Designing a nanobody against holo-[acyl-carrier-protein] synthase

The target is holo-[acyl-carrier-protein] synthase from Kocuria: MTVREPQAELVRVGVDLVETEKLARLAERFPDRLLDLFTAAELAYALRGGRRKGERLAARFAAKEAAFKALGTGMSRGVGWTEIGIERELSGRPRLELTGRAAATAARLGLTGADVSLSHTRDYAIAHVVLYAAASERGTTAAPAPPCGPSRWGAPVPDAPAATTTS

The starting nanobody, numbered sequentially along its chain, is our first reference: QVQLQESGGGLVQAGGSLRLSCAASGRTDLITRMGWYRQAPGKERELVATIIWDGRANYADSVRGRFTIARDNAKNTVYLQMNSLNPEDTAVYYCNAPYLNTRDFTLEDYWGQGTQVTVSS

Predicted complex (target, then binder):
């Protein structure tokens, strides 16, 4: 019996295309609903965009939709919009961050890494999300499973810099 | 196209506890926020608590520290744990889900039929 060769990495993909004007109109018509969809960090970045606010919101929204598709889930399966966040590295490169139920779902699927690419014009934003199992490590999650009861959700956000986006 | 069904109401003595449940069905993939409102006879409907899909919760001052809202996203269900009830908490409690249609970004409010909570002294 020979040693089995390593399996190819598990890969799951999602893509989404969003009109920037629709997100600009959402921000104008229902500004109090933006925190339902976006983290505070995402909103701070988008709102600094001036005329590009719609593009920034649309790119983040498309990234969340793409991530739902890659996970094969969404709010109907308990994953919320802000459990998928888009952070920016110092270079400006986008980074996908999963928390809560989104992270737990990724861990259950054996996924250990994520990547995201964003592009937009004045009129459209597109996001492409790739979730994968790294060849050297499998099944390890960077985030805790979501709480089963109300106590964790009713408690103050921890002081750590990544408290809402624990990895 | 969203239906909300409350349960868990009833009669309870002052100082007691109740747990309300609200199950959502239909197009639940677009519900980002759920909450509880209440209406006592002859009064306007008032907010009790809300919870966003990520677990952030807000409470009316009159219930803060006594009531806890939680959600089970896998079951599309929100709960209201009501402790230290007093007669002023007597009301019909309504579940609410503002449905944000993400294709045209319109907002539609959905309400349950209500569940009666009666706190006797």
């Amino acid at each position: 019996m020979t040693v089995r060769e390593p399996q190819a990495e598990l890969v799951r993909v999602g893509v989404d295309l969003v009109e920037t004007e629709k997100l600009a109109r959402l921000a104008e018509r229902f500004p109090d609903r933006l925190l339902d969809l976006f983290t505070a960090a995402e909103l701070a970045y988008a709102l600094r965009g001036g005329r590009r606010k719609g593009e920034r919101l649309a790119a983040r929204f498309a990234a969340k939709e793409a991530a739902f598709k890659a996970l094969g889930t969404g709010m109907s399966r308990g994953v919320g919009w802000t459990e998928i966040g888009i952070e920016r590295e110092l270079s400006g490169r986008p980074r996908l961050e999963l928390t809560g139920r989104a992270a737990a779902t990724a861990a259950r699927l054996g996924l250990t890494g994520a990547d995201v690419s964003l592009s937009h014009t004045r009129d459209y934003a597109i996001a492409h999300v790739v979730l994968y199992a790294a060849a050297s490590e499998r099944g390890t999650t960077a985030a805790p499973a979501p709480p089963c009861g109300p106590s964790r959700w009713g408690a103050p956000v921890p002081d750590a810099p990544a408290a809402t986006t624990t990895s | 196209q969203v239906q909300l069904q409350e349960s868990g109401g009833g009669l309870v003595q002052a100082g007691g506890s109740l747990r309300l449940s609200c199950a959502a069905s239909g197009r639940t993939d677009l519900i980002t926020r759920m909450g509880w409102y209440r209406q006592a006879p002859g009064k306007e409907r008032e907010l009790v608590a809300t919870i966003i899909w990520d677990g952030r919760a807000n409470y009316a001052d009159s219930v803060r520290g006594r009531f806890t809202i939680a959600r089970d996203n896998a079951k599309n269900t929100v709960y209201l744990q009501m402790n230290s009830l007093n007669p002023e908490d007597t009301a019909v409690y309504y579940c609410n889900a503002p449905y944000l249609n993400t294709r045209d970004f319109t907002l539609e409010d959905y309400w349950g039929q209500g569940t009666q909570v009666t706190v006797s002294s």

All structures and binding outcomes here are computed predictions, not measurements.

The binder's D29, in CDR1, only grazes target M75 and S76. What is the predicted effect of D29T on binding? None. Threonine brushes the same residues and target W81, apparently too lightly to matter, and the reference stays.

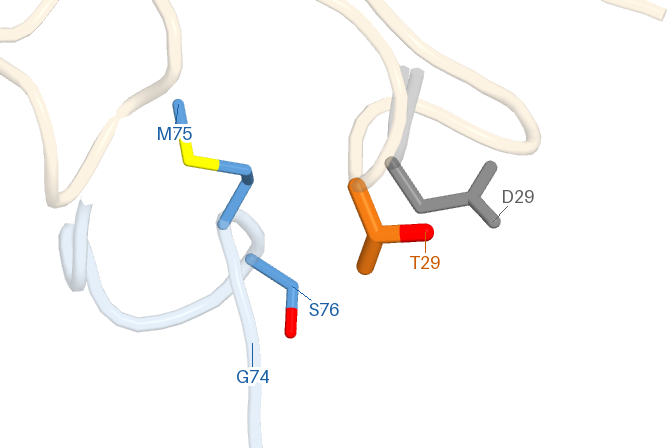
D29T near target G74, M75 and S76, with the old side chain gray, the new one orange and the target's residues blue. Throughout, dashed lines are the polar contacts of just the one model drawn; only those that persist from model to model count as bonds in the text.

In CDR3, the binder's F105 rests against target K22, L23, L26 and F61. If F105W were made, would predicted binding suffer? No, it would hold about steady. The pose shifts, and tryptophan keeps the first three contacts but loses F61. The larger ring seems to offer no advantage, and we keep the reference.

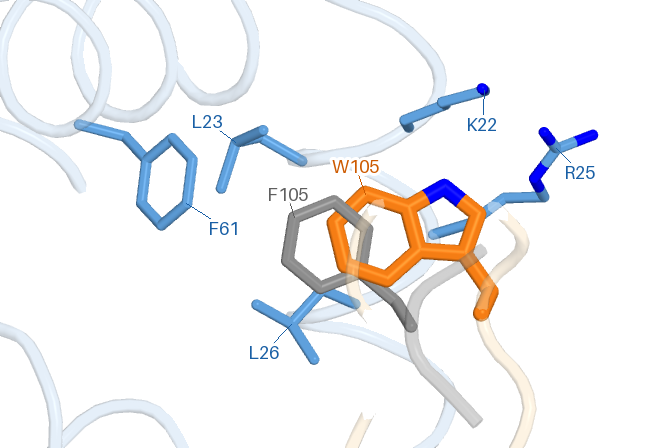
F105W with target K22, L23, R25, L26 and F61.

Next door, the binder's T106 lightly touches target R29 and F30. What does T106R do to predicted affinity? It leaves it about the same. The binder shifts and arginine finds no lasting partner, so this position probably contributes little here. The change is dropped.

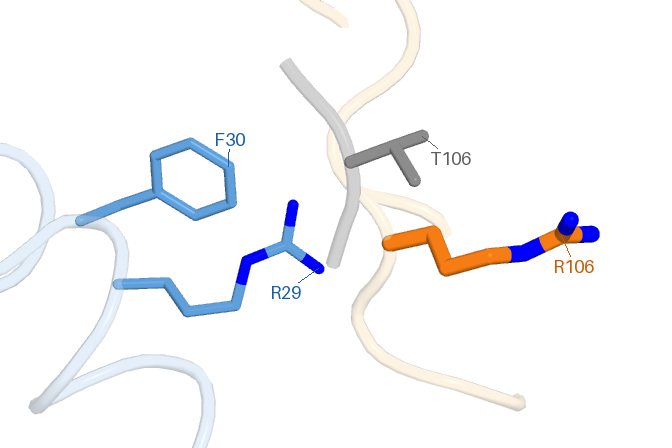
T106R beside target R29 and F30.

Back at the binder's D29, with its faint contact to target M75 and S76, what word describes the predicted result of D29F? Improvement. In an adjusted pose, phenylalanine lies against both residues. A large nonpolar ring likely reaches methionine better than aspartate or threonine can. This design becomes the reference.

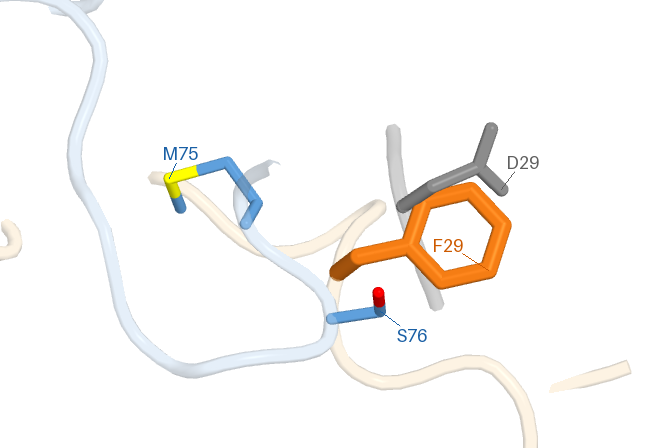
D29F beside target M75 and S76.

The binder's F29 now sits on target M75 and S76. Its R33, also in CDR1, forms a salt bridge with target D36 and a hydrogen bond to the backbone of target D32, close to the target's own R33. Would predicted binding suffer with F29L/R33Y? Yes, badly. No reliable pose emerges, so there are no new contacts to read. Losing the charge pair is a plausible cause, but either change could be responsible. Both are discarded.

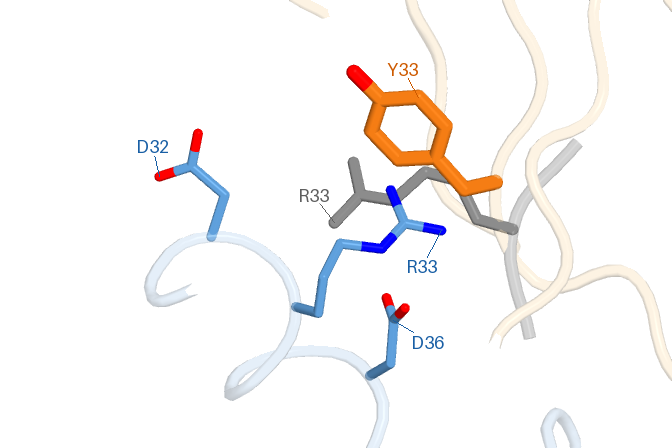
R33Y with target D32, R33 and D36.

The binder's A57, in CDR2, has no stable contact, while L107, in CDR3, leans on target F30 and R33. What does A57T/L107F do to predicted affinity? It raises it. The pose shifts, F107 reaches target L26 and L37 as well, and binder L100 picks up target F61. T57 still has no steady partner. Fuller coverage of this hydrophobic patch is the likely reason, though the changes are not tested separately. Both enter the reference.

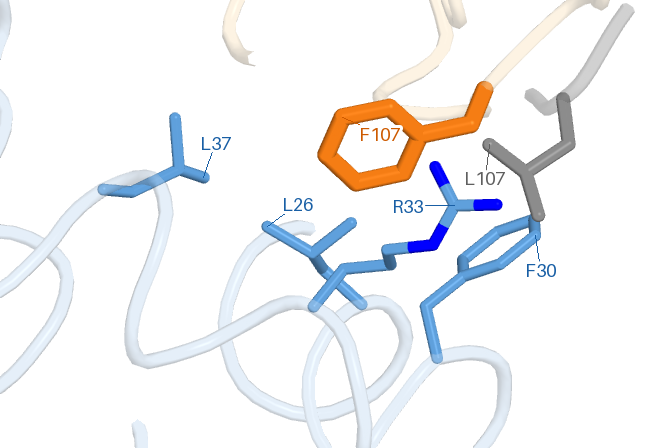
L107F among target L26, F30, R33 and L37.

The binder's R33 pairs with target D36 but lies near the positive target R33. What is predicted for binding when we reverse its charge with R33E? Decline. Glutamate bridges to target R33 but now sits near the negative D36, and in the shifted pose binder F29 loses target M75. Pairing with D36 appears to be worth more, so arginine stays.

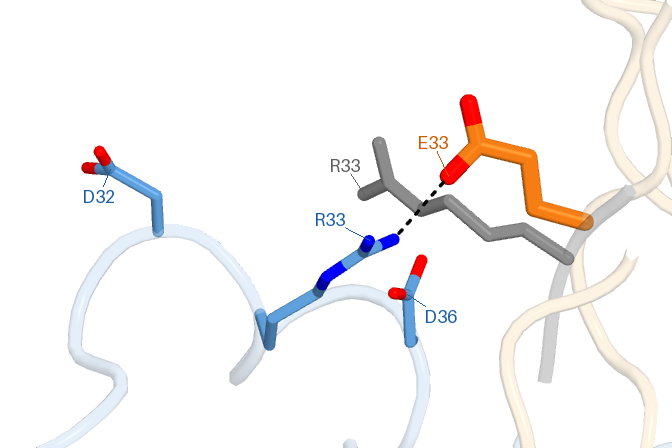
R33E with target D32, R33 and D36.

In CDR2, the binder's W53 covers target G78, V79 and G80, hydrogen bonding to the backbone of the first two and, through its own backbone, to target R101. If W53K were made, would predicted binding suffer? No, it would improve. Lysine keeps only the G80 contact, but the binder resettles, bringing its L30 onto target W81 and its I52 onto target D36. Removing the bulky ring may allow a better overall fit. W53K joins the reference.

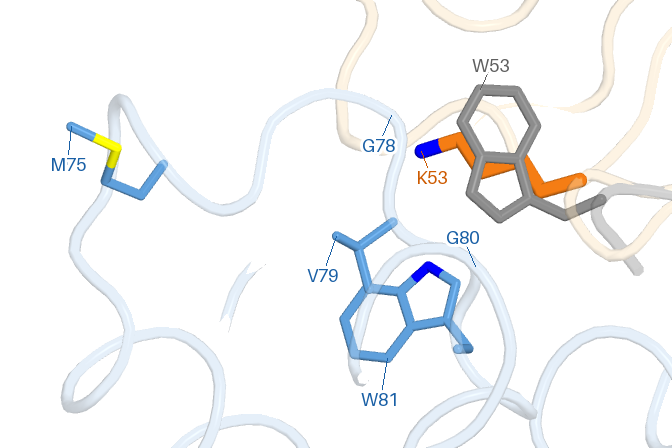
W53K beside target M75, G78, V79, G80 and W81.

The binder's L30, in CDR1, now rests on target W81. How does L30P affect predicted affinity? It reduces it sharply. Proline touches target M75, V79, G80 and W81, and binder K53 gains a salt bridge with target E83. But the pose moves: binder T32 trades its hydrogen bond to target D36 for one to that residue's backbone, I52 leaves D36, and D54 loses its bond to target T82. Proline's rigid backbone may distort the loop, and we keep leucine.

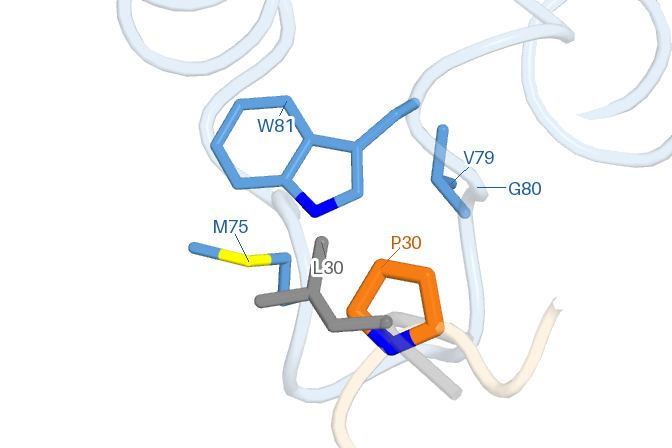
L30P with target M75, V79, G80 and W81, the old binder laid onto the new pose.

The binder's R33 holds its salt bridge to target D36, and F105 contacts target V18, K22, L23, L26 and F61. Which word sums up predicted binding for R33N/F105Y? Decline. Asparagine hydrogen bonds to D36 without a charge pair, tyrosine loses V18, and binder I52 slips off D36. The neutral partner for D36 may be the weakness, although the two changes share the result. The reference stands.

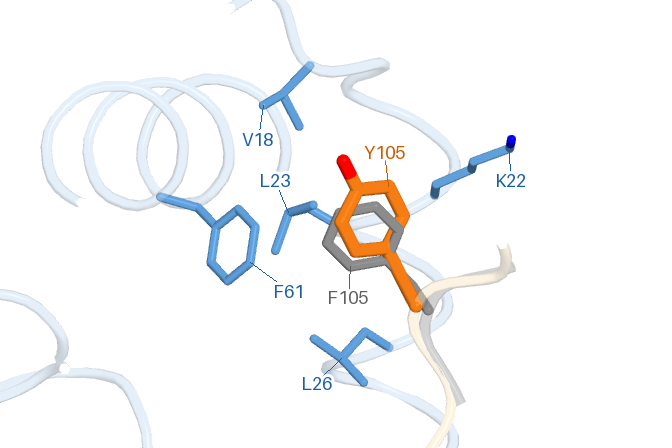
F105Y with target V18, K22, L23, L26 and F61.

Return to the binder's L30, against target W81. Would L30E hurt predicted binding? Yes, greatly. Glutamate hardly reaches W81, and as the pose shifts, binder T32 loses its hydrogen bond to target D36, I52 leaves D36 and K53 leaves target G80. A few contacts form elsewhere, but an unpaired charge beside this aromatic surface is probably costly. The change is not kept.

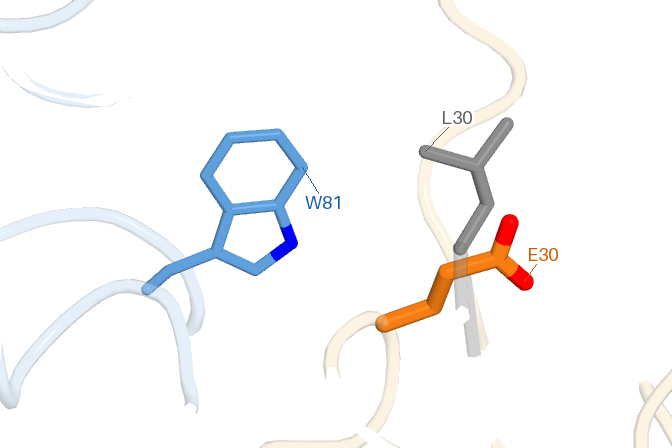
L30E beside target W81.

In the present reference, the binder's F105 lies against target V18, K22, L23, L26 and F61. What does F105W do to predicted affinity in this setting? It lowers it. Tryptophan gives up L26, which binder L100 takes over, and binder R103 loses its backbone hydrogen bond to K22. The extra bulk may displace the loop, so a change that was neutral earlier costs something here. We leave it out.

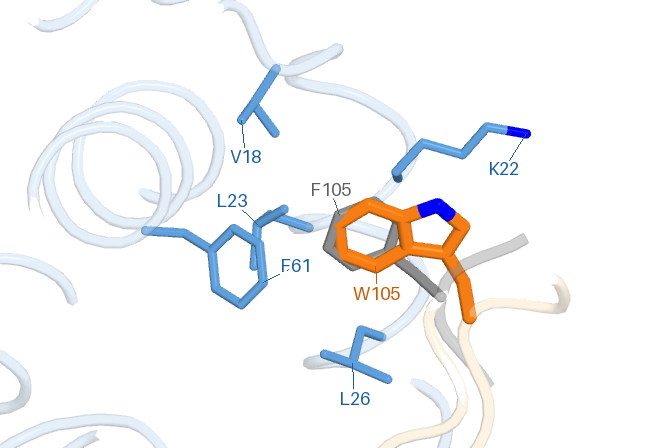
F105W with target V18, K22, L23, L26 and F61.

The binder's T32, in CDR1, touches and hydrogen bonds to target D36, while F107 spans target L26, F30, R33 and L37. What is predicted for binding with T32L/F107P? Decline. The pose shifts, leucine moves to target M75, and proline retains only F30 and R33. Binder L30, I52 and K53 also lose contacts. Either the missing polar partner or the smaller footprint could explain this, and neither change is kept.

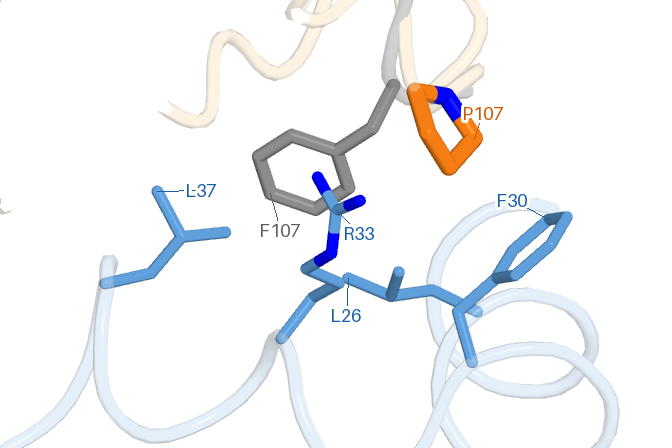
F107P with target L26, F30, R33 and L37.

Along with T32's bond to target D36, consider the binder's D54 in CDR2, which hydrogen bonds to target T82 and touches E83. If T32S/D54G were made, would predicted binding suffer? Yes, severely. Serine touches D36 without the bond, glycine has no steady contact, and in the altered pose binder R56 loses its bond to the backbone of target L35. Losing several polar anchors at once likely explains the drop. The reference is unchanged.

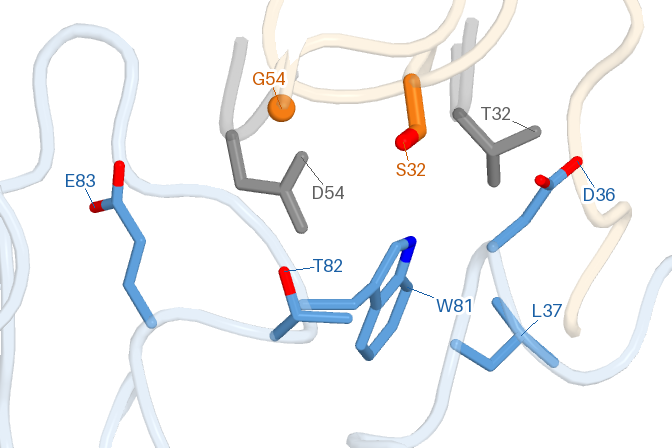
T32S/D54G with target D36, L37, W81, T82 and E83.

The binder's F107 covers target L26, F30, R33 and L37. What does F107I alone do to predicted affinity? It cuts it steeply. Isoleucine reaches only F30 and R33, as leucine and proline did. The pose shifts, and a new salt bridge from binder R33 to target D32 does not make up for the losses. This single change suggests that the patch needs the reach of an aromatic ring, so F107 stays.

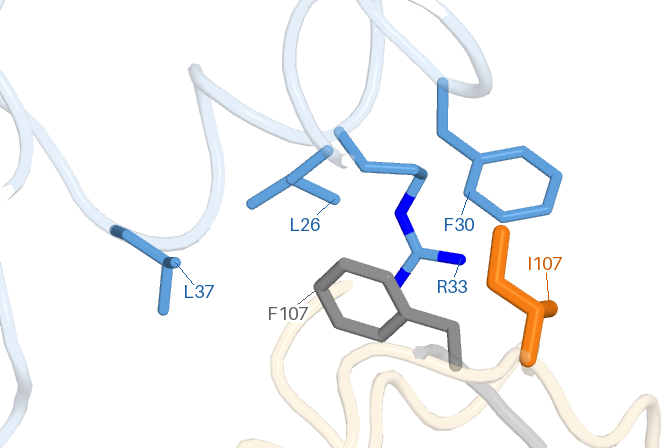
F107I with target L26, F30, R33 and L37.

The binder's L30 sits on target W81, and F105 on target V18, K22, L23, L26 and F61. What verdict describes predicted binding after L30G/F105S? Improvement. Glycine only skims W81, but binder T32 and K53 settle further onto that region, T32 giving up its hydrogen bond to target D36. Binder F107 loses target L37. Serine bonds to the backbone of K22, touches R25 and L26, and bonds through its own backbone to target R29. Smaller residues may let the loops sit closer, without proline's rigidity or glutamate's charge at position 30, though neither change can be credited alone. Both are carried forward.

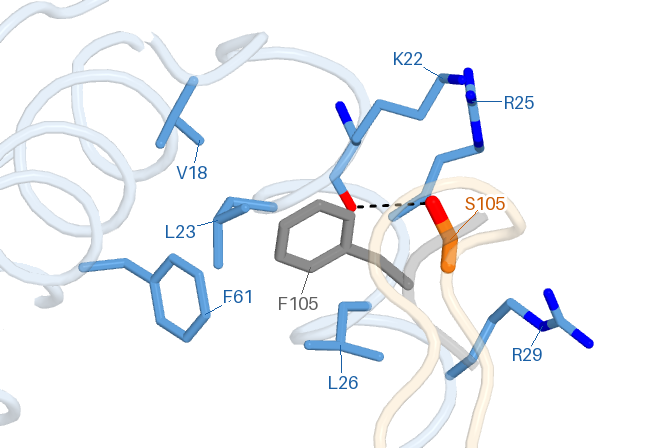
F105S with target V18, K22, L23, R25, L26, R29 and F61.

This reference is the best design overall. It carries D29F/L30G/W53K/A57T/F105S/L107F, has a confidently modelled interface, and is predicted to bind far better than the start.

Its sequence is: QVQLQESGGGLVQAGGSLRLSCAASGRTFGITRMGWYRQAPGKERELVATIIKDGRTNYADSVRGRFTIARDNAKNTVYLQMNSLNPEDTAVYYCNAPYLNTRDSTFEDYWGQGTQVTVSS

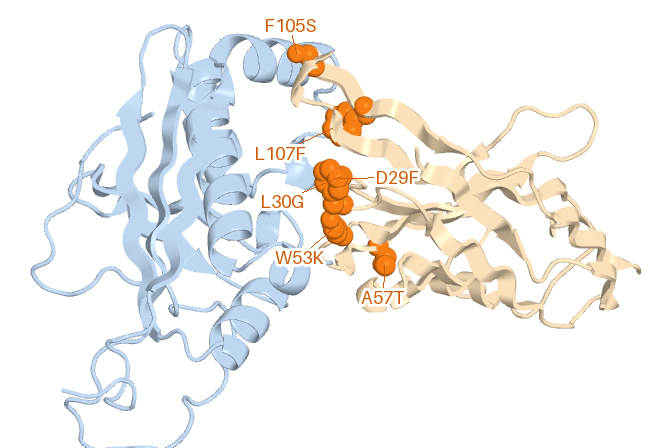
The whole final complex, with the target pale blue, the binder pale orange and the side chains that differ from the start as orange spheres.

What does this target want from a binder? The predictions favor nonpolar cover from CDR3, with an aromatic ring at binder position 107 over target L26, F30 and R33, and L100 against target L26, L37, F61 and W81. They favor arginine at binder position 33, paired with target D36; every design that replaces it fares worse. The best design also keeps binder D54 bonded to target T82, R56 to the backbone of target L35, and D109 paired with target R33, though none of these is tested alone.

Elsewhere, the predictions often favor less bulk: lysine over tryptophan at binder position 53, along target G78 to W81, and glycine at 30 together with serine at 105, which hydrogen bonds to the target helix carrying K22 and R29. Phenylalanine at binder position 29 helps when introduced, but is not among the final contacts. The predictions argue against proline or glutamate at 30, a larger ring at 105, a shorter aliphatic residue at 107, and a negative charge facing target D36.